The surface we are looking at belongs to a SiaC family regulatory phosphoprotein domain-containing protein from Cytophagales. It is made mostly of loops, with exposed tyrosines among acidic side chains, and a 67-residue minibinder covers it with three helices.

The target sequence is: MNDLSIKGYACSPTVYFNDQTGELTLDGEYYQEYDVAFFKPVYDWLDGYLRKKGRKITVNLKLSHLNSSARRRIDQILECLQDYHTSHKGKVMVKWFYFDTDTKEEGIELAETFNNLPIHVLPV

The starting binder is: MTNEEVEALPPEFREFFEAQLPKVNQILDQERKNNPGMSRAEFERRYKQGYKAAEEALERRMREAAQ

Structure prediction before any mutation:
Amino acid sequence: MNDLSIKGYACSPTVYFNDQTGELTLDGEYYQEYDVAFFKPVYDWLDGYLRKKGRKITVNLKLSHLNSSARRRIDQILECLQDYHTSHKGKVMVKWFYFDTDTKEEGIELAETFNNLPIHVLPV
Amino acid sequence: MTNEEVEALPPEFREFFEAQLPKVNQILDQERKNNPGMSRAEFERRYKQGYKAAEEALERRMREAAQ
Repeated sequence: MNDLSIKGYACSPTVYFNDQTGELTLDGEYYQEYDVAFFKPVYDWLDGYLRKKGRKITVNLKLSHLNSSARRRIDQILECLQDYHTSHKGKVMVKWFYFDTDTKEEGIELAETFNNLPIHVLPV
Repeated sequence: MTNEEVEALPPEFREFFEAQLPKVNQILDQERKNNPGMSRAEFERRYKQGYKAAEEALERRMREAAQ
């Protein structure tokens, strides 16, 4: 498969998923009222990528200002990654990057929700 | 409009609406550059206004097509 690259804007994050290295990055604000056209290629790429066992995946989340719809989308991504990791199909590590109190608290909440994924809450 | 409502649109109108949304985001990018002190609350208000304008443009497009 090919890398996934999506240009970010004021309300949608930049996406770069590297097929060769297993580095999956989402960077920016994620605050969209309608996000299906944005999210479908992201999830379809990930679903296809996870069909092969033995991958070593690092997820870099540099996200802020998530509305409820965006948080649900991040939950979808982390749910499939957690299943991939806990079923021993491959290995996943998540890095959540924060730059203020709000983003730090969001990362802590994600790590508590997905307690079977290695999620590291790190300063930018 | 909800994600479900947009996905239920006939393809022509869904594609029209989807084409408006990058324009909303691009305008907001420019407004932040022009007003670097903009509060988060003001940013969100402008986003919702731009999104509402895209919905209104869609409604006009649908009415015109029905005539």

Every structure and outcome here is computed, with no measured affinity behind it. Each variant is built on the current lead, the best design so far, and compared with it.

## Variant 1: position 44

In the variant with E to H at position 44, predicted recognition of the target is poorer. The original glutamate, in helix 3, rests against target Y31. Histidine could in principle lie against that ring too, but no reliable complex emerges, so we have no new contacts to explain the result.

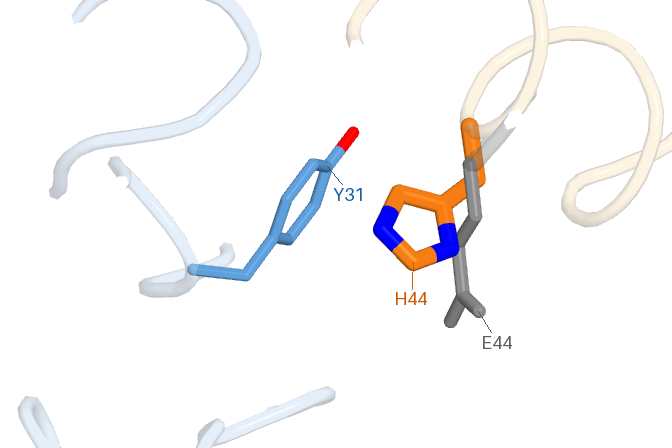
E to H at position 44 beside target Y31, with the old side chain gray, the new one orange and target residues blue. Here and below, any dashes link polar atoms that lie close in one sampled model; the text follows the consensus of the predictions, so the two can differ.

## Variant 2: position 28

L to E at position 28, in helix 2, is predicted to disfavor binding. Leucine grazes target A10 and C11, while glutamate finds no lasting partner, and binder E7 and E18 lose their hydrogen bonds to target Y34. A charge probably suits this small nonpolar patch poorly.

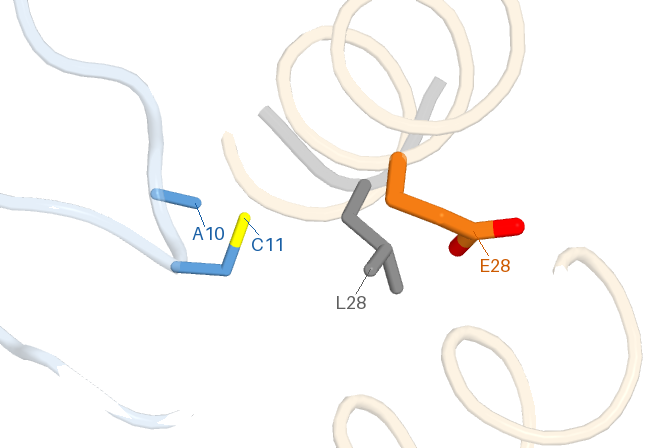
L to E at position 28, with target A10 and C11.

## Variant 3: position 44

Under E to R at position 44, the modelled affinity moves downward. A long, positive side chain replaces the glutamate against target Y31, and the binder can no longer be placed with confidence. That leaves the cause open.

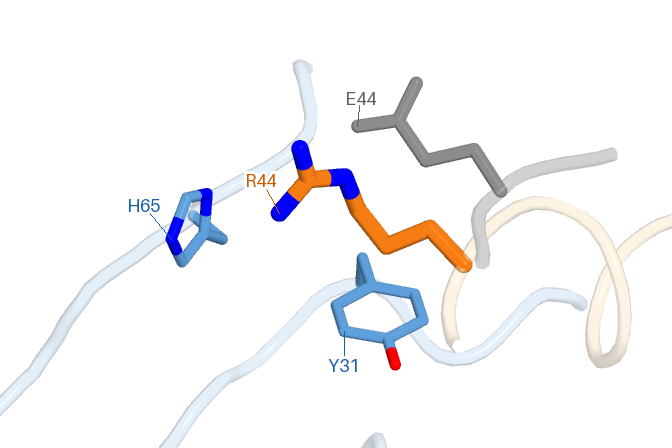
E to R at position 44, with target Y31 and H65.

## Variant 4: position 43

F to M at position 43, in helix 3, produces about equivalent predicted binding. Phenylalanine sits against target A10 and C11, whereas methionine only brushes A10 and Y31. Binder L28 and R32 settle onto A10, though R32 loses its salt bridge to target E29. The gains and losses seem to cancel, and we keep the current lead.

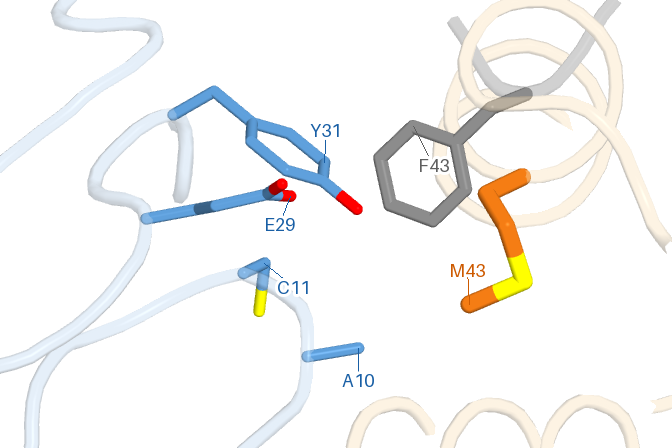
F to M at position 43, with target A10, C11, E29 and Y31.

## Variant 5: positions 3 and 28

With N to L at position 3 and L to M at position 28, predicted recognition is intact. In helix 1, leucine still touches target Y34, but gives up asparagine's contact with V36 and its hydrogen bonds to D35. Methionine reaches target C11, perhaps compensating. Neither substitution is carried forward.

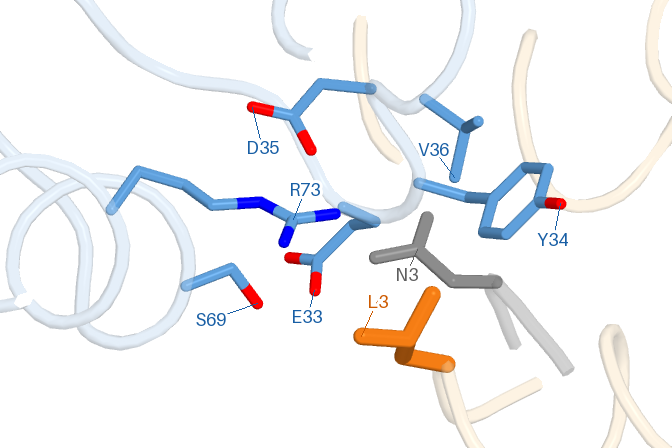
N to L at position 3, with target residues including Y34, D35 and V36.

## Variant 6: position 6

V to P at position 6 strongly disfavors binding in the prediction. Valine lies against target Y34, and with proline there is no dependable binding arrangement. Proline lacks the backbone hydrogen that a helix uses for bonding, so it may distort helix 1 where it meets the tyrosine.

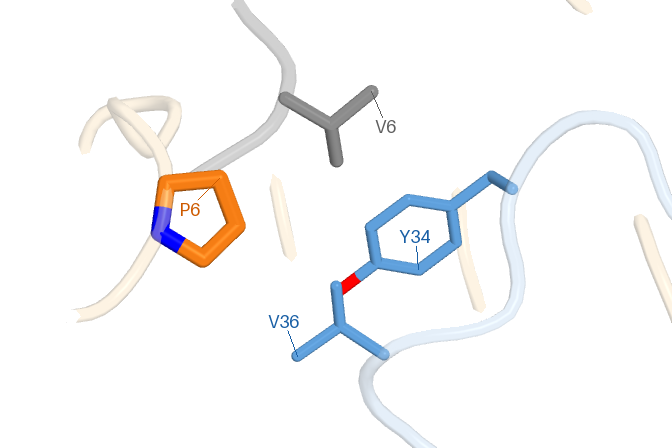
V to P at position 6, laid onto the earlier pose, with target Y34 and V36.

## Variant 7: positions 21 and 44

Under L to I at position 21 and E to H at position 44, the expected affinity falls. Isoleucine, in helix 2, keeps leucine's contact with target Y34, but histidine does not hold onto Y31. Binder E7 and E18 also lose their hydrogen bonds to Y34. The histidine was unfavorable alone in this background, so we cannot pin the loss on isoleucine.

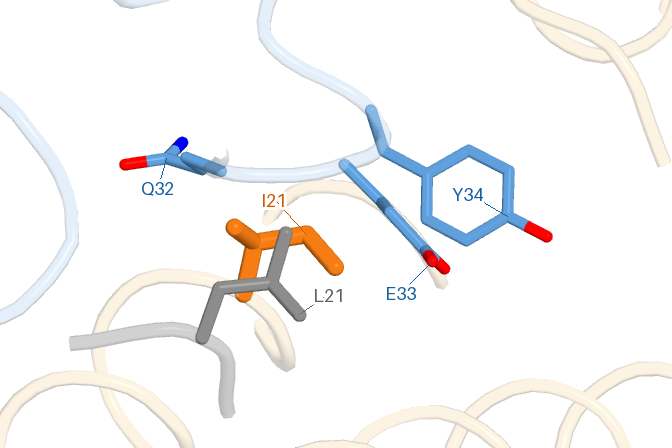
L to I at position 21, with target Q32, E33 and Y34.

## Variant 8: positions 44, 47 and 51

Combining E to K at position 44, Y to N at position 47 and Y to R at position 51 produces much looser predicted binding. The original helix 3 residues cover target C11, Y31, E33 and Y34, and binder Y47 hydrogen-bonds to the backbone of E33. No trustworthy complex remains. Losing both rings is a plausible cause, but we cannot separate the substitutions.

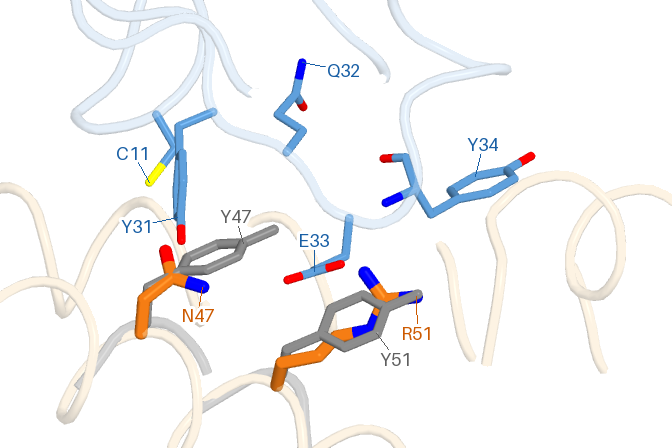
Y to N at position 47 and Y to R at position 51, laid onto the earlier pose, with target C11 and Y31 through Y34.

## Variant 9: position 17

In the variant with F to L at position 17, computed recognition is much poorer. This helix 2 phenylalanine only skims target Y34, yet with leucine the binder finds no convincing placement. So light a contact hardly explains the loss; the ring may also support the binder's own fold.

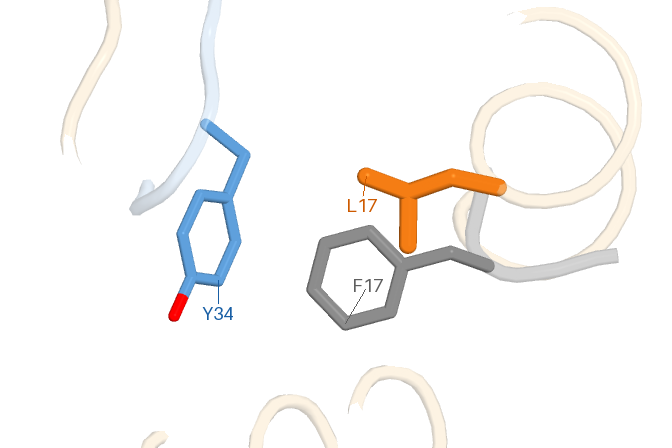
F to L at position 17, with target Y34.

## Variant 10: positions 22 and 43

P to L at position 22, together with F to M at position 43, is predicted to favor binding. Proline has no regular target contact, while leucine lies against target Y9 and should suit helix 2 better. Methionine again makes only glancing contact, and binder N3 loses its hydrogen bonds to target D35. Because methionine alone was neutral, leucine is the likely contributor. Both enter the current lead.

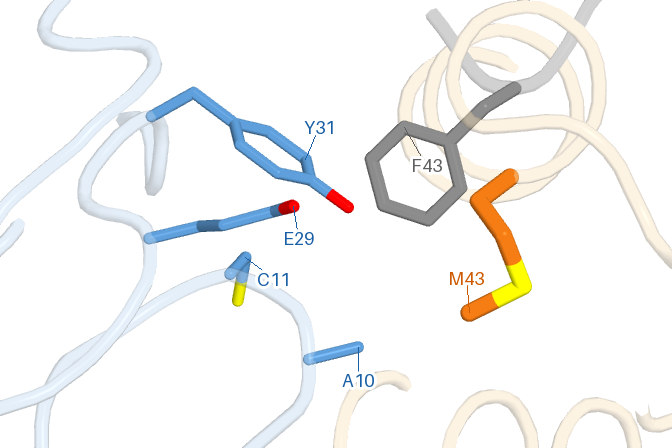
F to M at position 43, with target A10, C11, E29 and Y31.

## Variant 11: position 44

Under E to H at position 44, the modelled affinity now moves upward. Histidine lies against target Y31, as glutamate did, and binder Q26 gains contact with target Y9. The same substitution hurt the starting design, so its value evidently depends on the background, here L22 and M43. The contacts alone do not explain the reversal. We carry H44 forward.

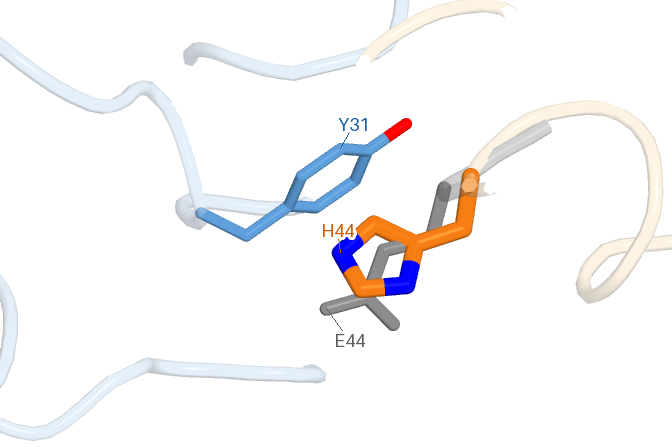
E to H at position 44, with target Y31.

## Variant 12: position 48

K to M at position 48, in helix 3, produces tighter predicted binding. Lysine has no stable partner on the target, whereas methionine rests against target E33, although binder Y51 lets go of Y34. We might expect lysine to suit a glutamate, but covering its nonpolar carbons seems more useful here. M48 joins the current lead.

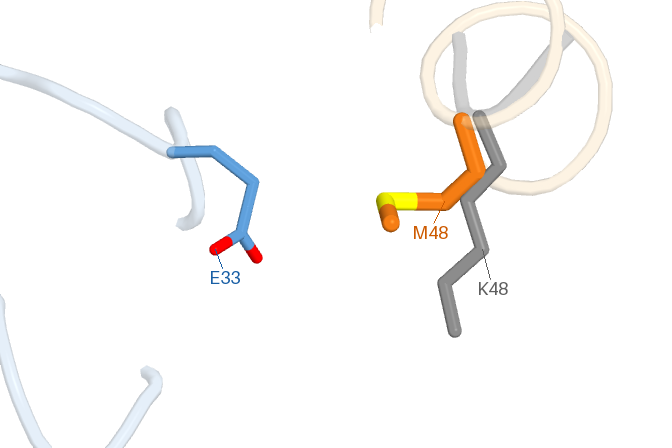
K to M at position 48, with target E33.

## Variant 13: position 44

With H to Y at position 44, predicted recognition is essentially unchanged. Both rings lie against target Y31, which suggests that either serves in this background. Histidine stays.

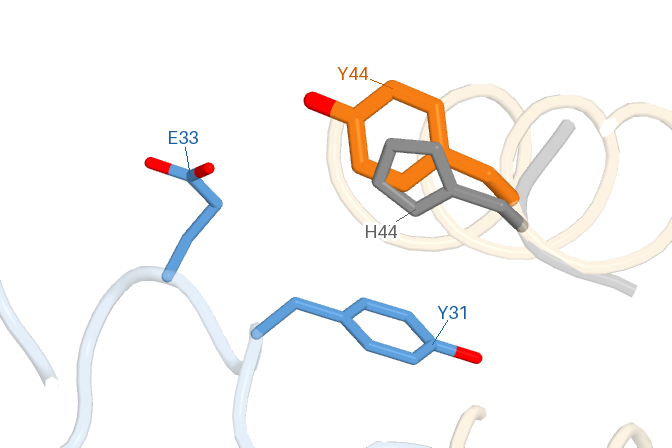
H to Y at position 44, with target Y31 and E33.

## Variant 14: position 47

Y to F at position 47 is expected to disfavor binding strongly. Tyrosine nestles among target C11, Y31, Q32 and E33 and hydrogen-bonds to the E33 backbone. Phenylalanine lacks only the hydroxyl, yet yields no reliable complex. We can infer that the hydroxyl helps anchor helix 3 to this loop.

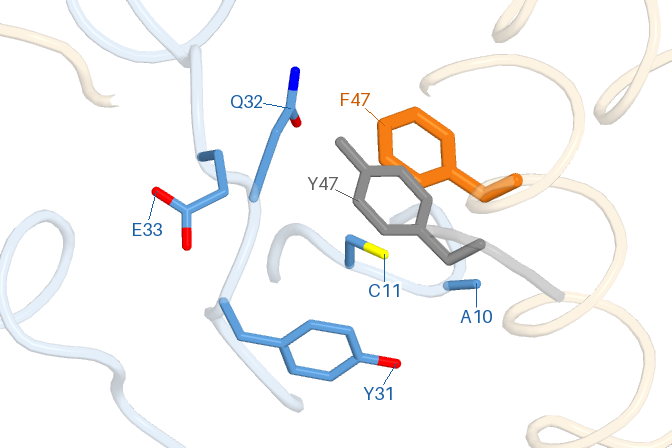
Y to F at position 47, with target A10, C11, Y31, Q32 and E33.

## Variant 15: position 51

Under Y to D at position 51, the computed affinity drops sharply. Tyrosine covers target E33, while aspartate hardly reaches it, and binder contacts with target Y9 and A10 are lost as well. Aspartate probably costs us twice, removing a broad surface and bringing negative charge near a glutamate.

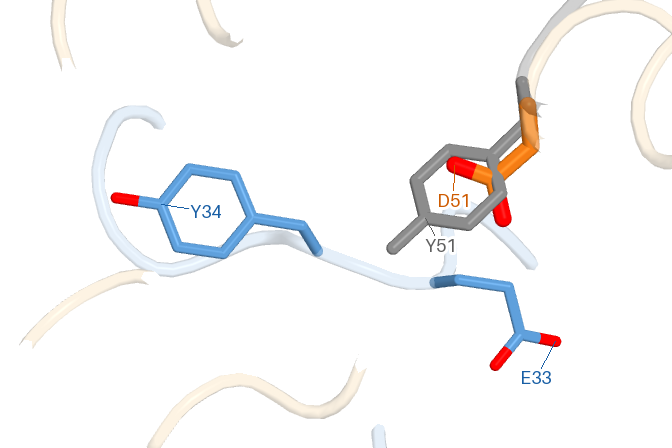
Y to D at position 51, with target E33 and Y34.

## Variant 16: position 14

R to F at position 14, in helix 2, produces far looser predicted binding. Arginine just grazes target Y34. Phenylalanine instead meets target A37 and K40, and the binder shifts, with N3 and V6 leaving Y34 and E7 losing its hydrogen bond there. The new contact appears to come at the expense of helix 1's grip.

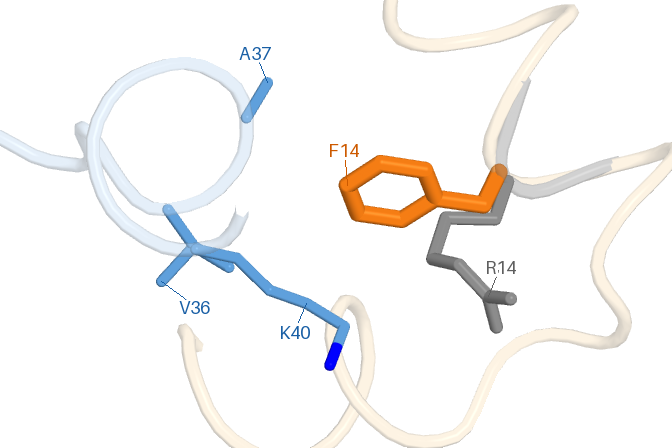
R to F at position 14, with the old binder laid onto the new pose, beside target V36, A37 and K40.

## Variant 17: positions 40, 47 and 51

In the variant with R to V at position 40, Y to L at position 47 and Y to F at position 51, predicted recognition is much poorer. Valine touches target Y31 and H65 but lacks arginine's salt bridge to E29 and hydrogen bond to H65. Phenylalanine covers target E33 and Y34. Leucine keeps C11 and Y31 but loses Q32 and E33, including the backbone hydrogen bond. That fits what we saw at position 47, though any of the substitutions may contribute.

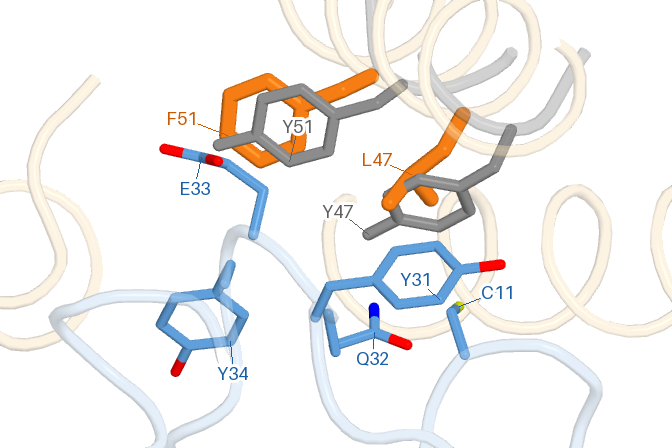
Y to L at position 47 and Y to F at position 51, with target C11 and Y31 through Y34.

## Variant 18: positions 21, 40 and 50

Together, L to I at position 21, R to Y at position 40 and G to A at position 50 favor binding in the model. In helix 3, tyrosine trades arginine's polar bonds to target E29 and H65 for a ring against Y31 and H65. Isoleucine touches target Y34 more lightly than leucine did, while binder Y51 regains it. Alanine, like glycine, makes no lasting target contact but may steady helix 3. We cannot divide the credit, and all three are carried forward.

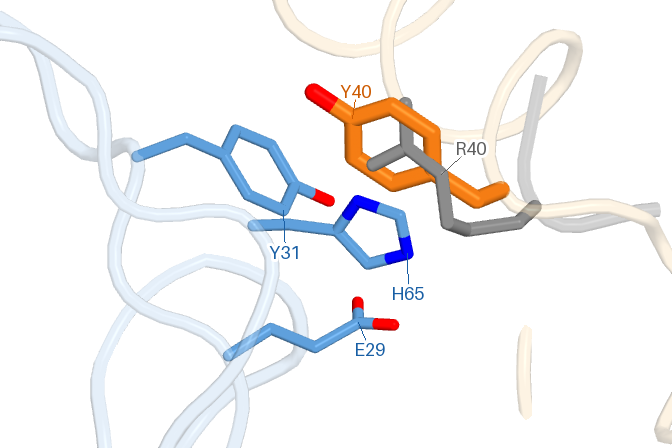
R to Y at position 40, with target E29, Y31 and H65.

## Variant 19: positions 17 and 18

Under F to M at position 17 and E to R at position 18, the expected affinity falls steeply. In the current lead, F17 lies against target Y34 and E18 against A37; the variant has no credible placement. Removing the ring echoes our earlier result at position 17, but the charge reversal could also matter.

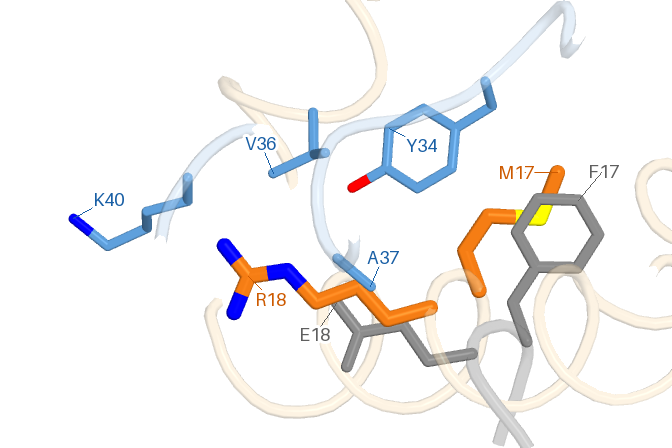
F to M at position 17 and E to R at position 18, with target Y34, V36, A37 and K40.

## What this target wants

The best design is variant 18, with a confidently modelled interface and far better predicted binding than the start. It carries I21, L22, Y40, M43, H44, M48 and A50.

Its sequence is: MTNEEVEALPPEFREFFEAQILKVNQILDQERKNNPGMSYAEMHRRYMQAYKAAEEALERRMREAAQ

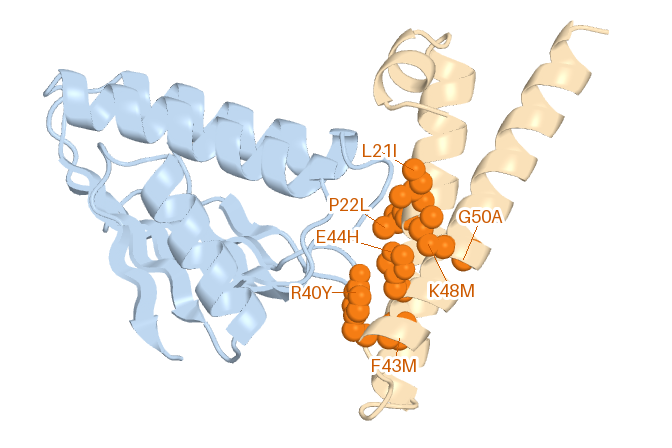
The final complex, with the target pale blue, the binder pale orange and side chains that differ from the start as orange spheres.

The predictions favor a binder that covers the target's exposed tyrosines. Target Y34 is surrounded by binder N3, V6, F17 and Y51, with a hydrogen bond from E7. Target Y9 takes a nonpolar leucine at position 22, alongside binder N25, Q26 and D29. Target Y31 accepts rings: tyrosine at position 40, and histidine or tyrosine at position 44, although histidine helped only once L22 and M43 were present.

Around target E33, the predictions favor tyrosine at position 47, with its hydroxyl available to the backbone, methionine at position 48 and a ring at position 51. They argue against acidic side chains at positions 28 and 51, proline at position 6, phenylalanine at position 14, and giving up either F17 or Y47.